A surface that mixes aromatic rings, charged side chains and exposed loop backbone poses a double problem: a binder must cover the nonpolar parts while compensating every polar group it takes away from water. Dopa 4,5-dioxygenase from Agaricomycetidae offers such a site, built from loops and parts of neighbouring strands and helices. The complexes and binding effects described here are all computed, not measured.

Target sequence: MISWLERSALCQSISLTPSLQSSPCHHASPTHPHKPGRQIPPGPQSPFYHHFPKPIDESNNGFDFHVYYRADDPPEFQYAKDLHEKIRREFPELRIYKVWDKPVGPHTLAMFEVNTFNPHQTGTLFSWLVVNRGPCSVLVHPNTGNAFKDHTELAAWIGTPLSLDIEFLKSH

Starting binder, a 70-residue miniprotein: SLEEDLKLLREMFGGEENFELIESFIREIYPLRGNQKAKNERKQRFREEYGDRISEDTIDDVIKFSSYMR

Predicted complex (target, then binder):
Amino acid sequence: MISWLERSALCQSISLTPSLQSSPCHHASPTHPHKPGRQIPPGPQSPFYHHFPKPIDESNNGFDFHVYYRADDPPEFQYAKDLHEKIRREFPELRIYKVWDKPVGPHTLAMFEVNTFNPHQTGTLFSWLVVNRGPCSVLVHPNTGNAFKDHTELAAWIGTPLSLDIEFLKSH
Amino acid sequence: SLEEDLKLLREMFGGEENFELIESFIREIYPLRGNQKAKNERKQRFREEYGDRISEDTIDDVIKFSSYMR
Repeated sequence: MISWLERSALCQSISLTPSLQSSPCHHASPTHPHKPGRQIPPGPQSPFYHHFPKPIDESNNGFDFHVYYRADDPPEFQYAKDLHEKIRREFPELRIYKVWDKPVGPHTLAMFEVNTFNPHQTGTLFSWLVVNRGPCSVLVHPNTGNAFKDHTELAAWIGTPLSLDIEFLKSH
Repeated sequence: SLEEDLKLLREMFGGEENFELIESFIREIYPLRGNQKAKNERKQRFREEYGDRISEDTIDDVIKFSSYMR
């Protein structure tokens, strides 16, 4: 098995969990030295670097990440279990729930859930999962108090979107 | 139905040392559907009363399970 090797032409295996080094061998552009006499003063940083925009509820976790897998497919199920452990080790500050082995709630496949509590965590986990999710689709949705809207209009997917149990979402 | 949810609960948590406490919580919260305030109070009480006998991770998982019931 080669393949996964470190090359951009091949898919990366989750069993390889490098820090995400997106720069290829060295696409390091030389930084230009700062020139005296021309400066663009930095304005204040957007508050959205530190706070979720309303109507996202910051009183708990602002986002849920649901990682889906086919529990009836042993290689994919094992991938999800390994991914779950990697997330626990890499991001010990995030709340993570058990690896469910059957669909629950509105979820039409087995999944596990990870919660994020600020924009930095959300962006970090998002980019990490883009690279490391393997065959697992990921639903990313905010918590605004409207479950139907959160899982539909306000949702994002990493990978192939899945159907959800709409009737569950409308009654909850 | 409660019966379907309890079957799933046993499949997912039946190996827990304190499963009877977990099942009792689920039976207590089930009739509170439609009363979010009462549900939240019962979830908080579960965490407070059993936090020294049931791990925090398991408590989180059980509370999450309860939100998946109809």

The binder initially meets the target through its first helix, its fourth helix and the short tail beyond. Every edit is made in the binder, and each trial is compared with the baseline, the best design up to that point.

The first trial changes methionine 12 to lysine, aspartate 61 to phenylalanine and arginine 70 to serine. These lie against the target's Trp100, Lys98 and Phe168 respectively, and Asp61 also hydrogen-bonds to the Lys98 backbone. Binding is computed to be much weaker. The binder moves, its Lys12 and Ser70 find no lasting partners, and its Phe61 only grazes the target's Tyr97. The loss cannot be assigned to any one edit.

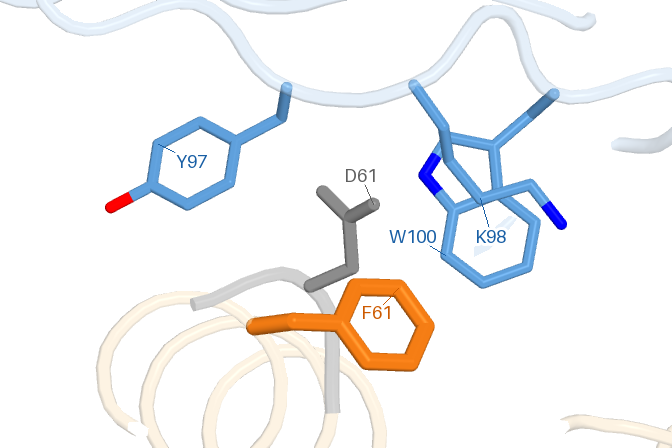
Aspartate 61 to phenylalanine near the target's Tyr97, Lys98 and Trp100, with the old side chain gray, the new one orange and target residues blue. Throughout, dashed lines are the polar contacts of just the one model drawn; only those that persist from model to model count as bonds in the text.

Next comes tyrosine 68 to alanine, in the fourth helix. The tyrosine rests against the target's Val104–His107 loop and Met111, and hydrogen-bonds to Glu113. With alanine, the binder is predicted to grip less well. Only the Val104 contact survives, suggesting that a methyl group leaves bare much of the surface the ring covers.

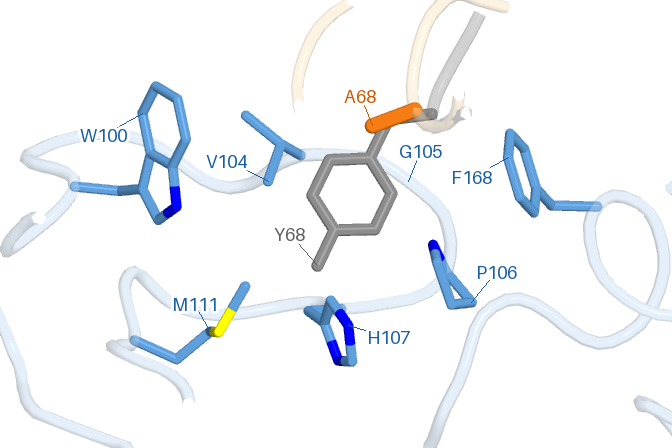
Tyrosine 68 to alanine beside the target's Val104–His107 loop and Met111.

Another trial combines lysine 64 to arginine, phenylalanine 65 to arginine and tyrosine 68 to glutamine. Lys64 touches the target's Tyr97 and forms a salt bridge with Glu113, Phe65 leans on Trp100, and Tyr68 covers the loop. The result is a far weaker binder by prediction, with no reliable placement on the target. Exchanging both rings for flexible polar chains plausibly removes too much nonpolar contact, though the edits are not separated.

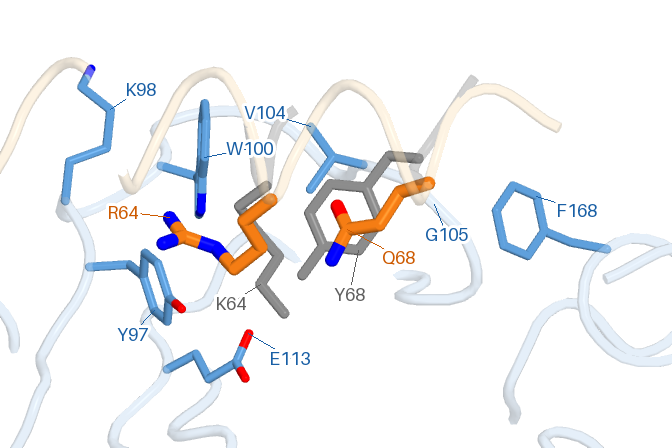
Tyrosine 68 to glutamine and lysine 64 to arginine, overlaid on the earlier pose near the target's Tyr97, Trp100 and Glu113.

Tyrosine 68 to threonine replaces the same loop-covering ring with a short, branched alcohol. Predicted affinity moves downward. Threonine reaches the target's Val104 and Gly105 but misses Pro106, His107, Met111 and Glu113. A hydroxyl is apparently no substitute for the ring's breadth and reach.

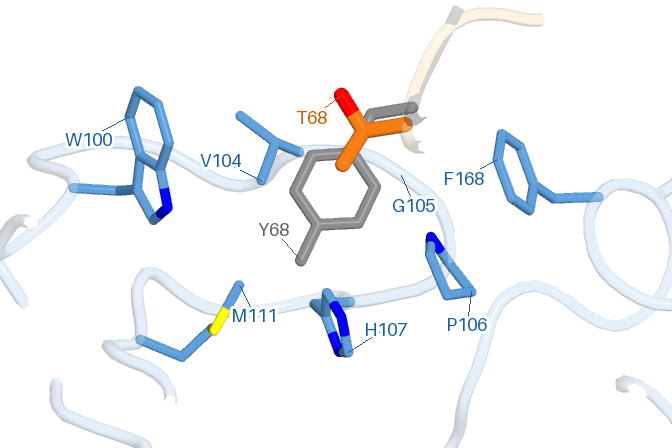
Tyrosine 68 to threonine, with the target's Val104–His107 loop and Met111.

Phenylalanine 13 to glutamine is then tried with methionine 69 to histidine and arginine 70 to threonine. Phe13, in the first helix, contacts the target's Lys98 and Trp100; in the tail, the Met69 backbone hydrogen-bonds to His172 and Arg70 meets Phe168. The computed verdict is much worse binding. No dependable arrangement emerges, perhaps because separate parts of the interface are disturbed at once.

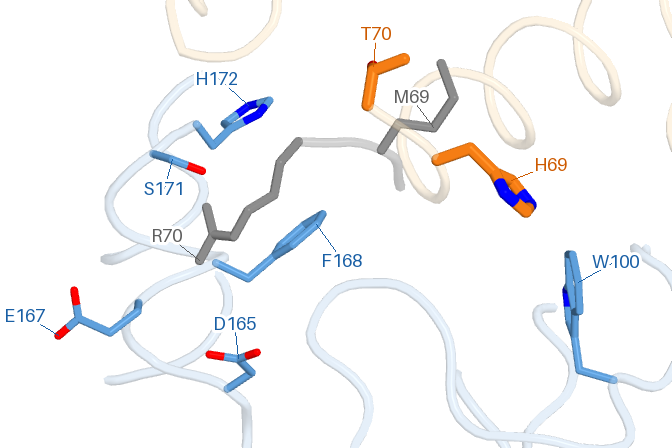
Arginine 70 to threonine and methionine 69 to histidine near the target's Asp165, Phe168 and His172.

Arginine 70 to leucine alters only the residue lying against the target's Phe168. Computed binding is far weaker. Leucine loses that contact, and its backbone takes over the hydrogen bond to the target's His172 from binder Met69. Hydrophobicity alone seems insufficient here; arginine's length, its charge or both probably hold the tail in position.

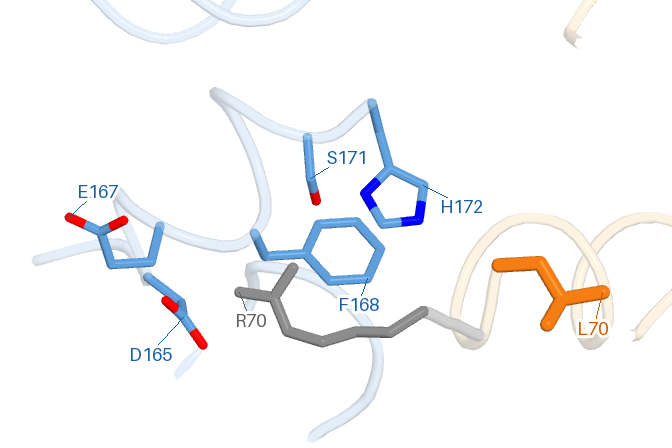
Arginine 70 to leucine beside the target's Asp165, Phe168 and His172.

Methionine 69 to glutamine edits the neighbour whose backbone bonds to the target's His172. With glutamine, the modelled grip is about the same, and the baseline stays. The hydrogen bond persists, as is reasonable for an interaction that does not use the side chain.

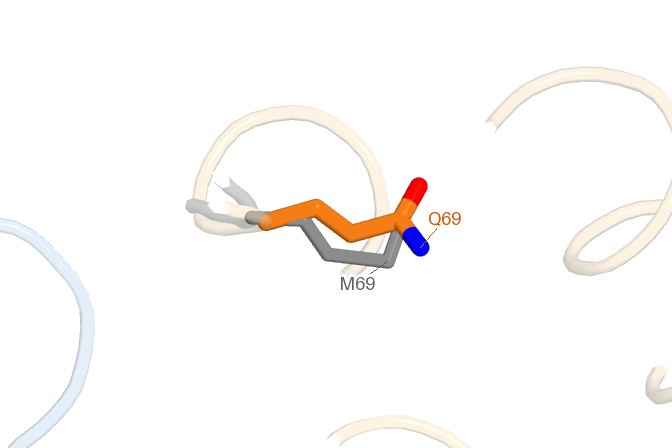
Methionine 69 to glutamine, with no target residue close enough to draw.

In the first helix, methionine 12 to glutamine replaces a side chain resting on the target's Trp100. The binder ends up stronger in the prediction, and this design becomes the baseline. Gln12 keeps the Trp100 contact and adds hydrogen bonds to the target's Lys98 and Asp101. Similar in length to methionine, it ends in an amide that both donates and accepts, which likely suits the ring's polar surroundings.

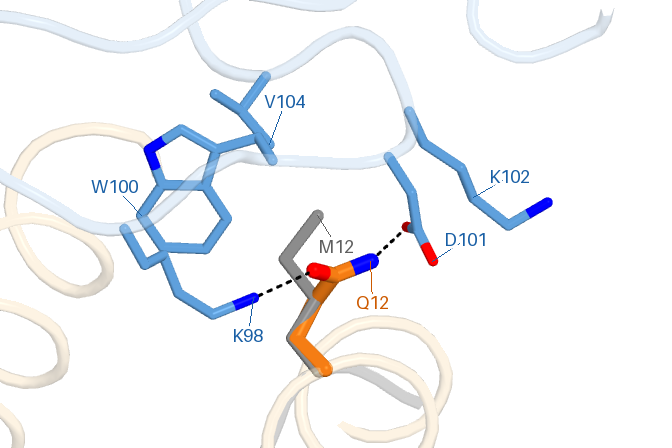
Methionine 12 to glutamine among the target's Lys98, Trp100 and Asp101.

The same helix next receives lysine 7 to alanine and glutamate 11 to serine. Lys7 has no persistent target partner, and Glu11, originally salt-bridged to the target's Lys102, now only brushes it. Predicted affinity moves upward, and both edits join the baseline. Ser11 sits against Lys102, while Ala7 makes no lasting contact. The smaller side chain may let the helix settle closer, but neither edit is tested alone.

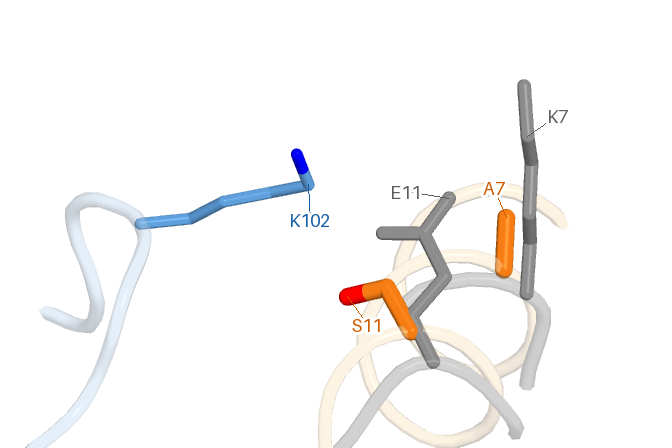
Glutamate 11 to serine and lysine 7 to alanine, with the target's Lys102.

Aspartate 61 to arginine and phenylalanine 65 to tryptophan enlarge the residues facing the target's Lys98 and Trp100. Binding is predicted to worsen sharply. The binder repositions: Arg61 turns to the target's Tyr97 and the Ile96 backbone, Trp65 finds no regular partner, and Gln12 lets go of Lys98 and Trp100. Charge reversal beside a lysine or excess bulk could be responsible, and new contacts at the target's C-terminus do not compensate.

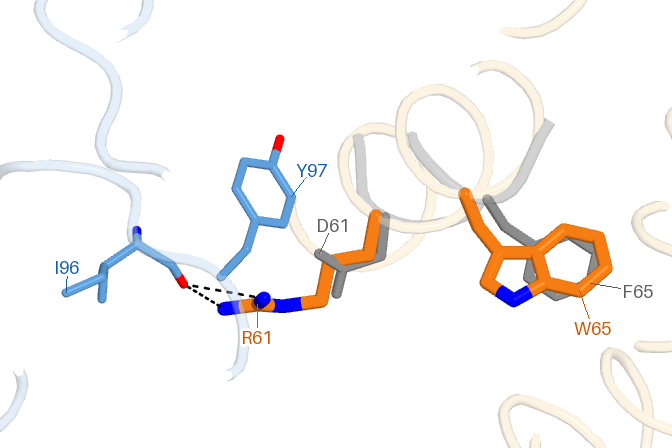
Aspartate 61 to arginine and phenylalanine 65 to tryptophan near the target's Ile96 and Tyr97, with the old binder overlaid on the new pose.

Arginine 70 to lysine follows. In the current baseline, the arginine touches the target's Phe168, pairs with Asp165 and hydrogen-bonds to the Gly105 backbone. Computed binding is essentially unaltered, so arginine stays. Lysine keeps the Asp165 and Phe168 contacts but not the Gly105 bond, implying that a long, positive side chain supplies most of what matters.

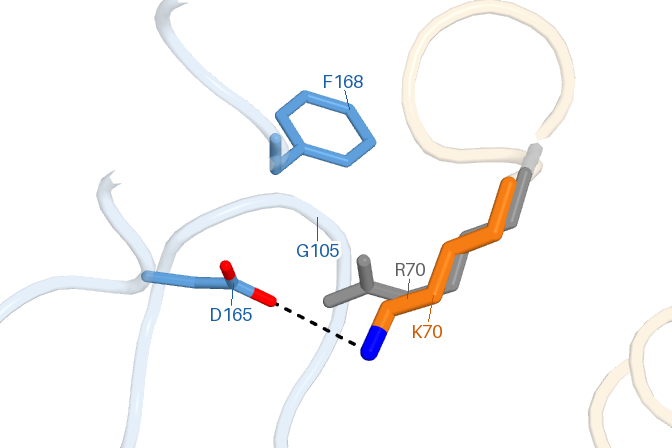
Arginine 70 to lysine among the target's Gly105, Asp165 and Phe168.

Lysine 64 to aspartate, tyrosine 68 to leucine and arginine 70 to tyrosine are made together. They replace the partners of the target's Glu113, Val104–His107 loop and Asp165 respectively. This binder is predicted to grip far worse and cannot be placed with confidence. Loss of the salt bridges, an acid near Glu113 and reduced loop coverage may all contribute.

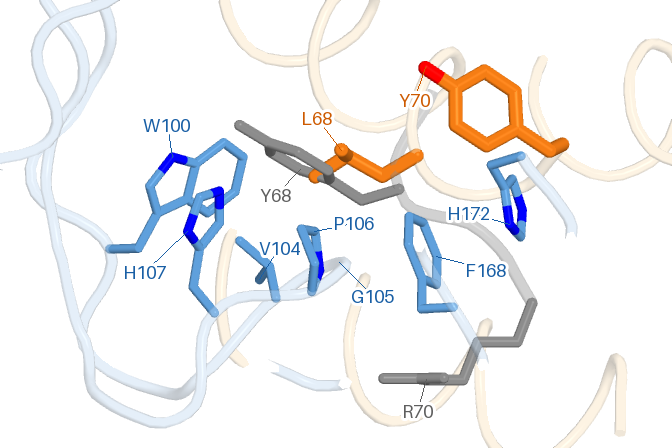
Tyrosine 68 to leucine and arginine 70 to tyrosine, overlaid on the earlier pose near the target's Val104–His107 loop and Phe168.

Glycine 34 to tyrosine, in a loop, and lysine 37 to glutamate, in the third helix, change residues with no consistent target contact. The variant is expected to bind much like the baseline, which is retained. Neither new side chain engages the target. Binder Tyr68 loses its hydrogen bond to the target's Glu113, hinting that this bond is dispensable.

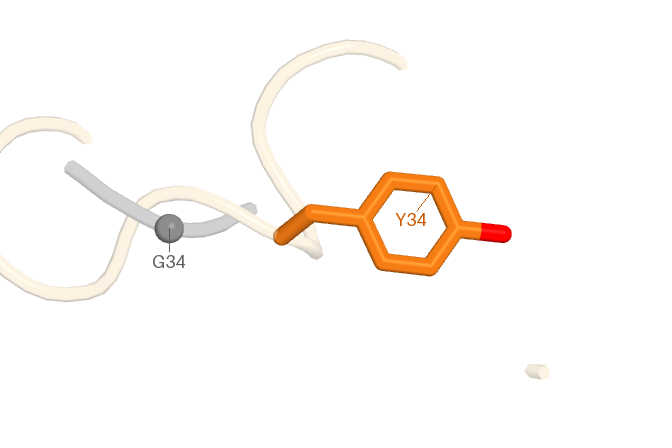
Glycine 34 to tyrosine, with no target residue within drawing range.

The next trial joins glutamine 12 to valine, aspartate 61 to glutamate and arginine 70 to methionine. Gln12 bonds to the target's Lys98 and Asp101, Asp61 to the Lys98 backbone, and Arg70 to Gly105 and Asp165. Modelled affinity moves downward. Glu61 keeps its backbone bond, but Val12 and Met70 offer only nonpolar contact, and the binder shifts so that its Phe13 leaves the target's Lys98 and Trp100. The missing polar interactions are a plausible, unproven cause.

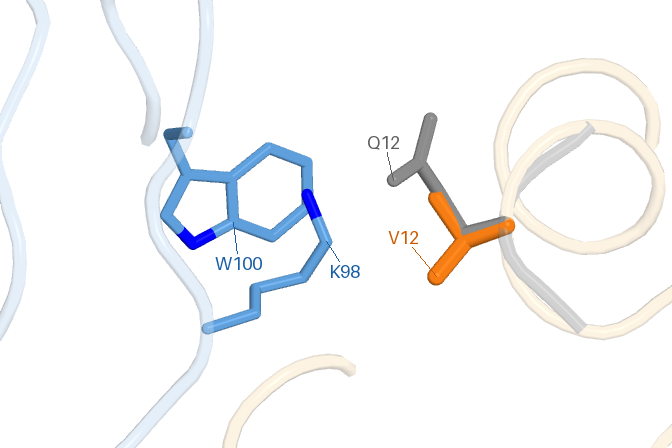
Glutamine 12 to valine near the target's Lys98 and Trp100, with the old binder overlaid on the new pose.

Glycine 34 to tyrosine returns, now with glycine 51 to lysine and methionine 69 to leucine. Neither loop glycine holds the target, while the Met69 backbone bonds to its His172. The predicted verdict is improved binding, and all three edits enter the baseline. Tyr34 now lies against the target's Ser171 and His172, Leu69 preserves the backbone bond, and Lys51 has no lasting partner. Binder Tyr68 again loses its bond to Glu113. The added ring contact may help, but it was absent in the earlier tyrosine variant, so the credit belongs to the combination.

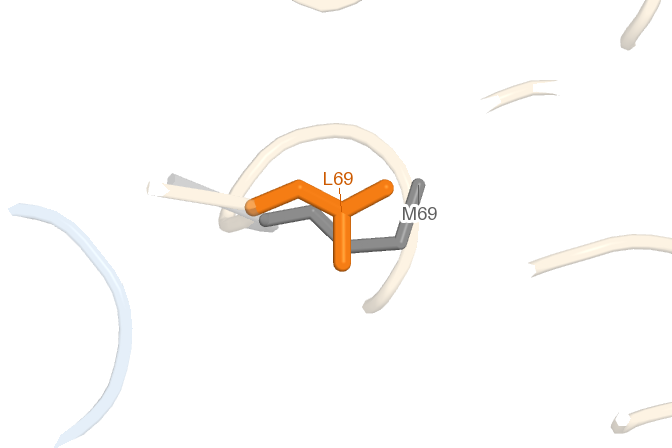
Methionine 69 to leucine, with no target residue near enough to show.

Aspartate 61 to glutamate is now paired with tyrosine 68 to isoleucine, altering the contacts with the target's Lys98 and with its Val104–His107 loop and Met111. The calculation gives much weaker binding and no trustworthy arrangement. A branched aliphatic chain probably cannot cover the loop as the ring does, consistent with the alanine and threonine results, though glutamate may share the blame.

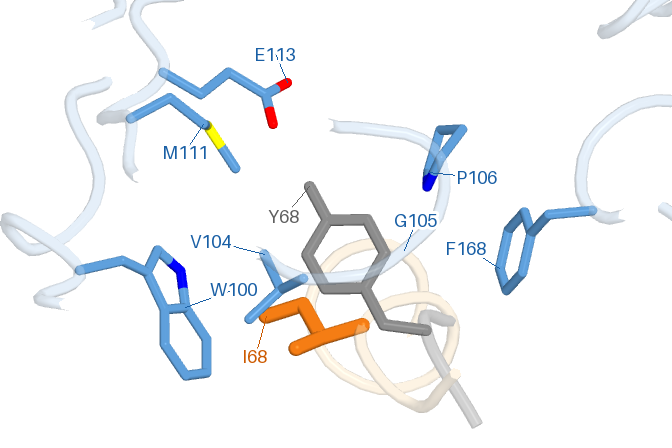
Tyrosine 68 to isoleucine near the target's Val104, Pro106 and Met111.

Serine 11 to lysine and aspartate 61 to glutamine change a residue that now just skims the target's Lys102 and the one bonded to its Lys98 backbone. With these edits, the predicted grip is far worse. Lys11 finds no stable partner, Gln61 touches the target's Tyr97 and Lys98 without the backbone bond, and the binder slides, pulling its Gln12 off Lys98 and Trp100. Both edits make the binder more positive near target lysines, which may explain the displacement.

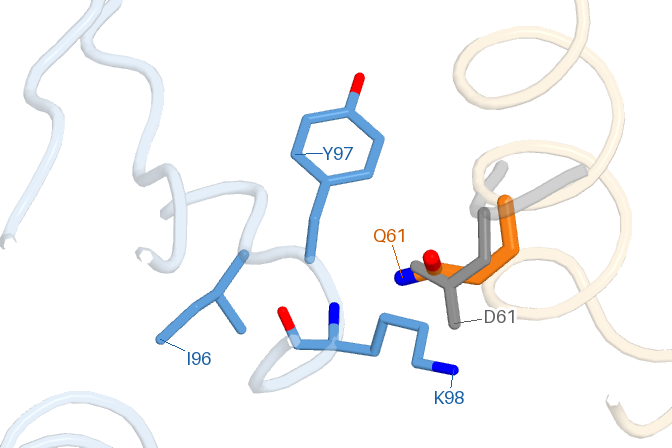
Aspartate 61 to glutamine beside the target's Ile96, Tyr97 and Lys98.

The best design overall carries lysine 7 to alanine, glutamate 11 to serine, methionine 12 to glutamine, glycine 34 to tyrosine, glycine 51 to lysine and methionine 69 to leucine. Its interface is confidently modelled, and it is predicted to bind far better than the starting design.

Final sequence: SLEEDLALLRSQFGGEENFELIESFIREIYPLRYNQKAKNERKQRFREEYKDRISEDTIDDVIKFSSYLR

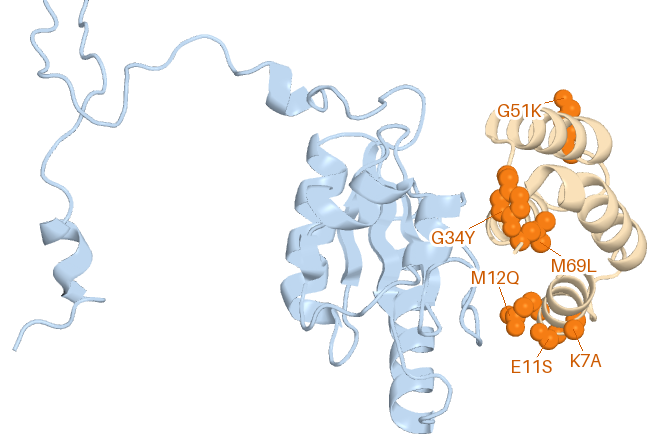
The final complex, with the target pale blue, the binder pale orange and side chains that differ from the start as orange spheres.

The predictions favor a binder with a broad ring at position 68, covering the target's Val104–His107 loop and Met111, and a long, positive side chain at 70, reaching Asp165 and Phe168. At 12 they favor glutamine, which touches the target's Trp100 while bonding to Lys98 and Asp101. The best design also keeps Phe13 and Phe65 against Trp100, Asp61 at the Lys98 backbone and Lys64 paired with Glu113, although these are only ever edited in combinations. Position 69 works through its backbone and tolerates different side chains, while serine at 11 and tyrosine at 34 belong to favorable combinations. The changes to avoid, by the same predictions, are small or aliphatic residues at 68, uncharged residues at 70 and, less certainly, added positive charge facing the target's Lys98 and Lys102.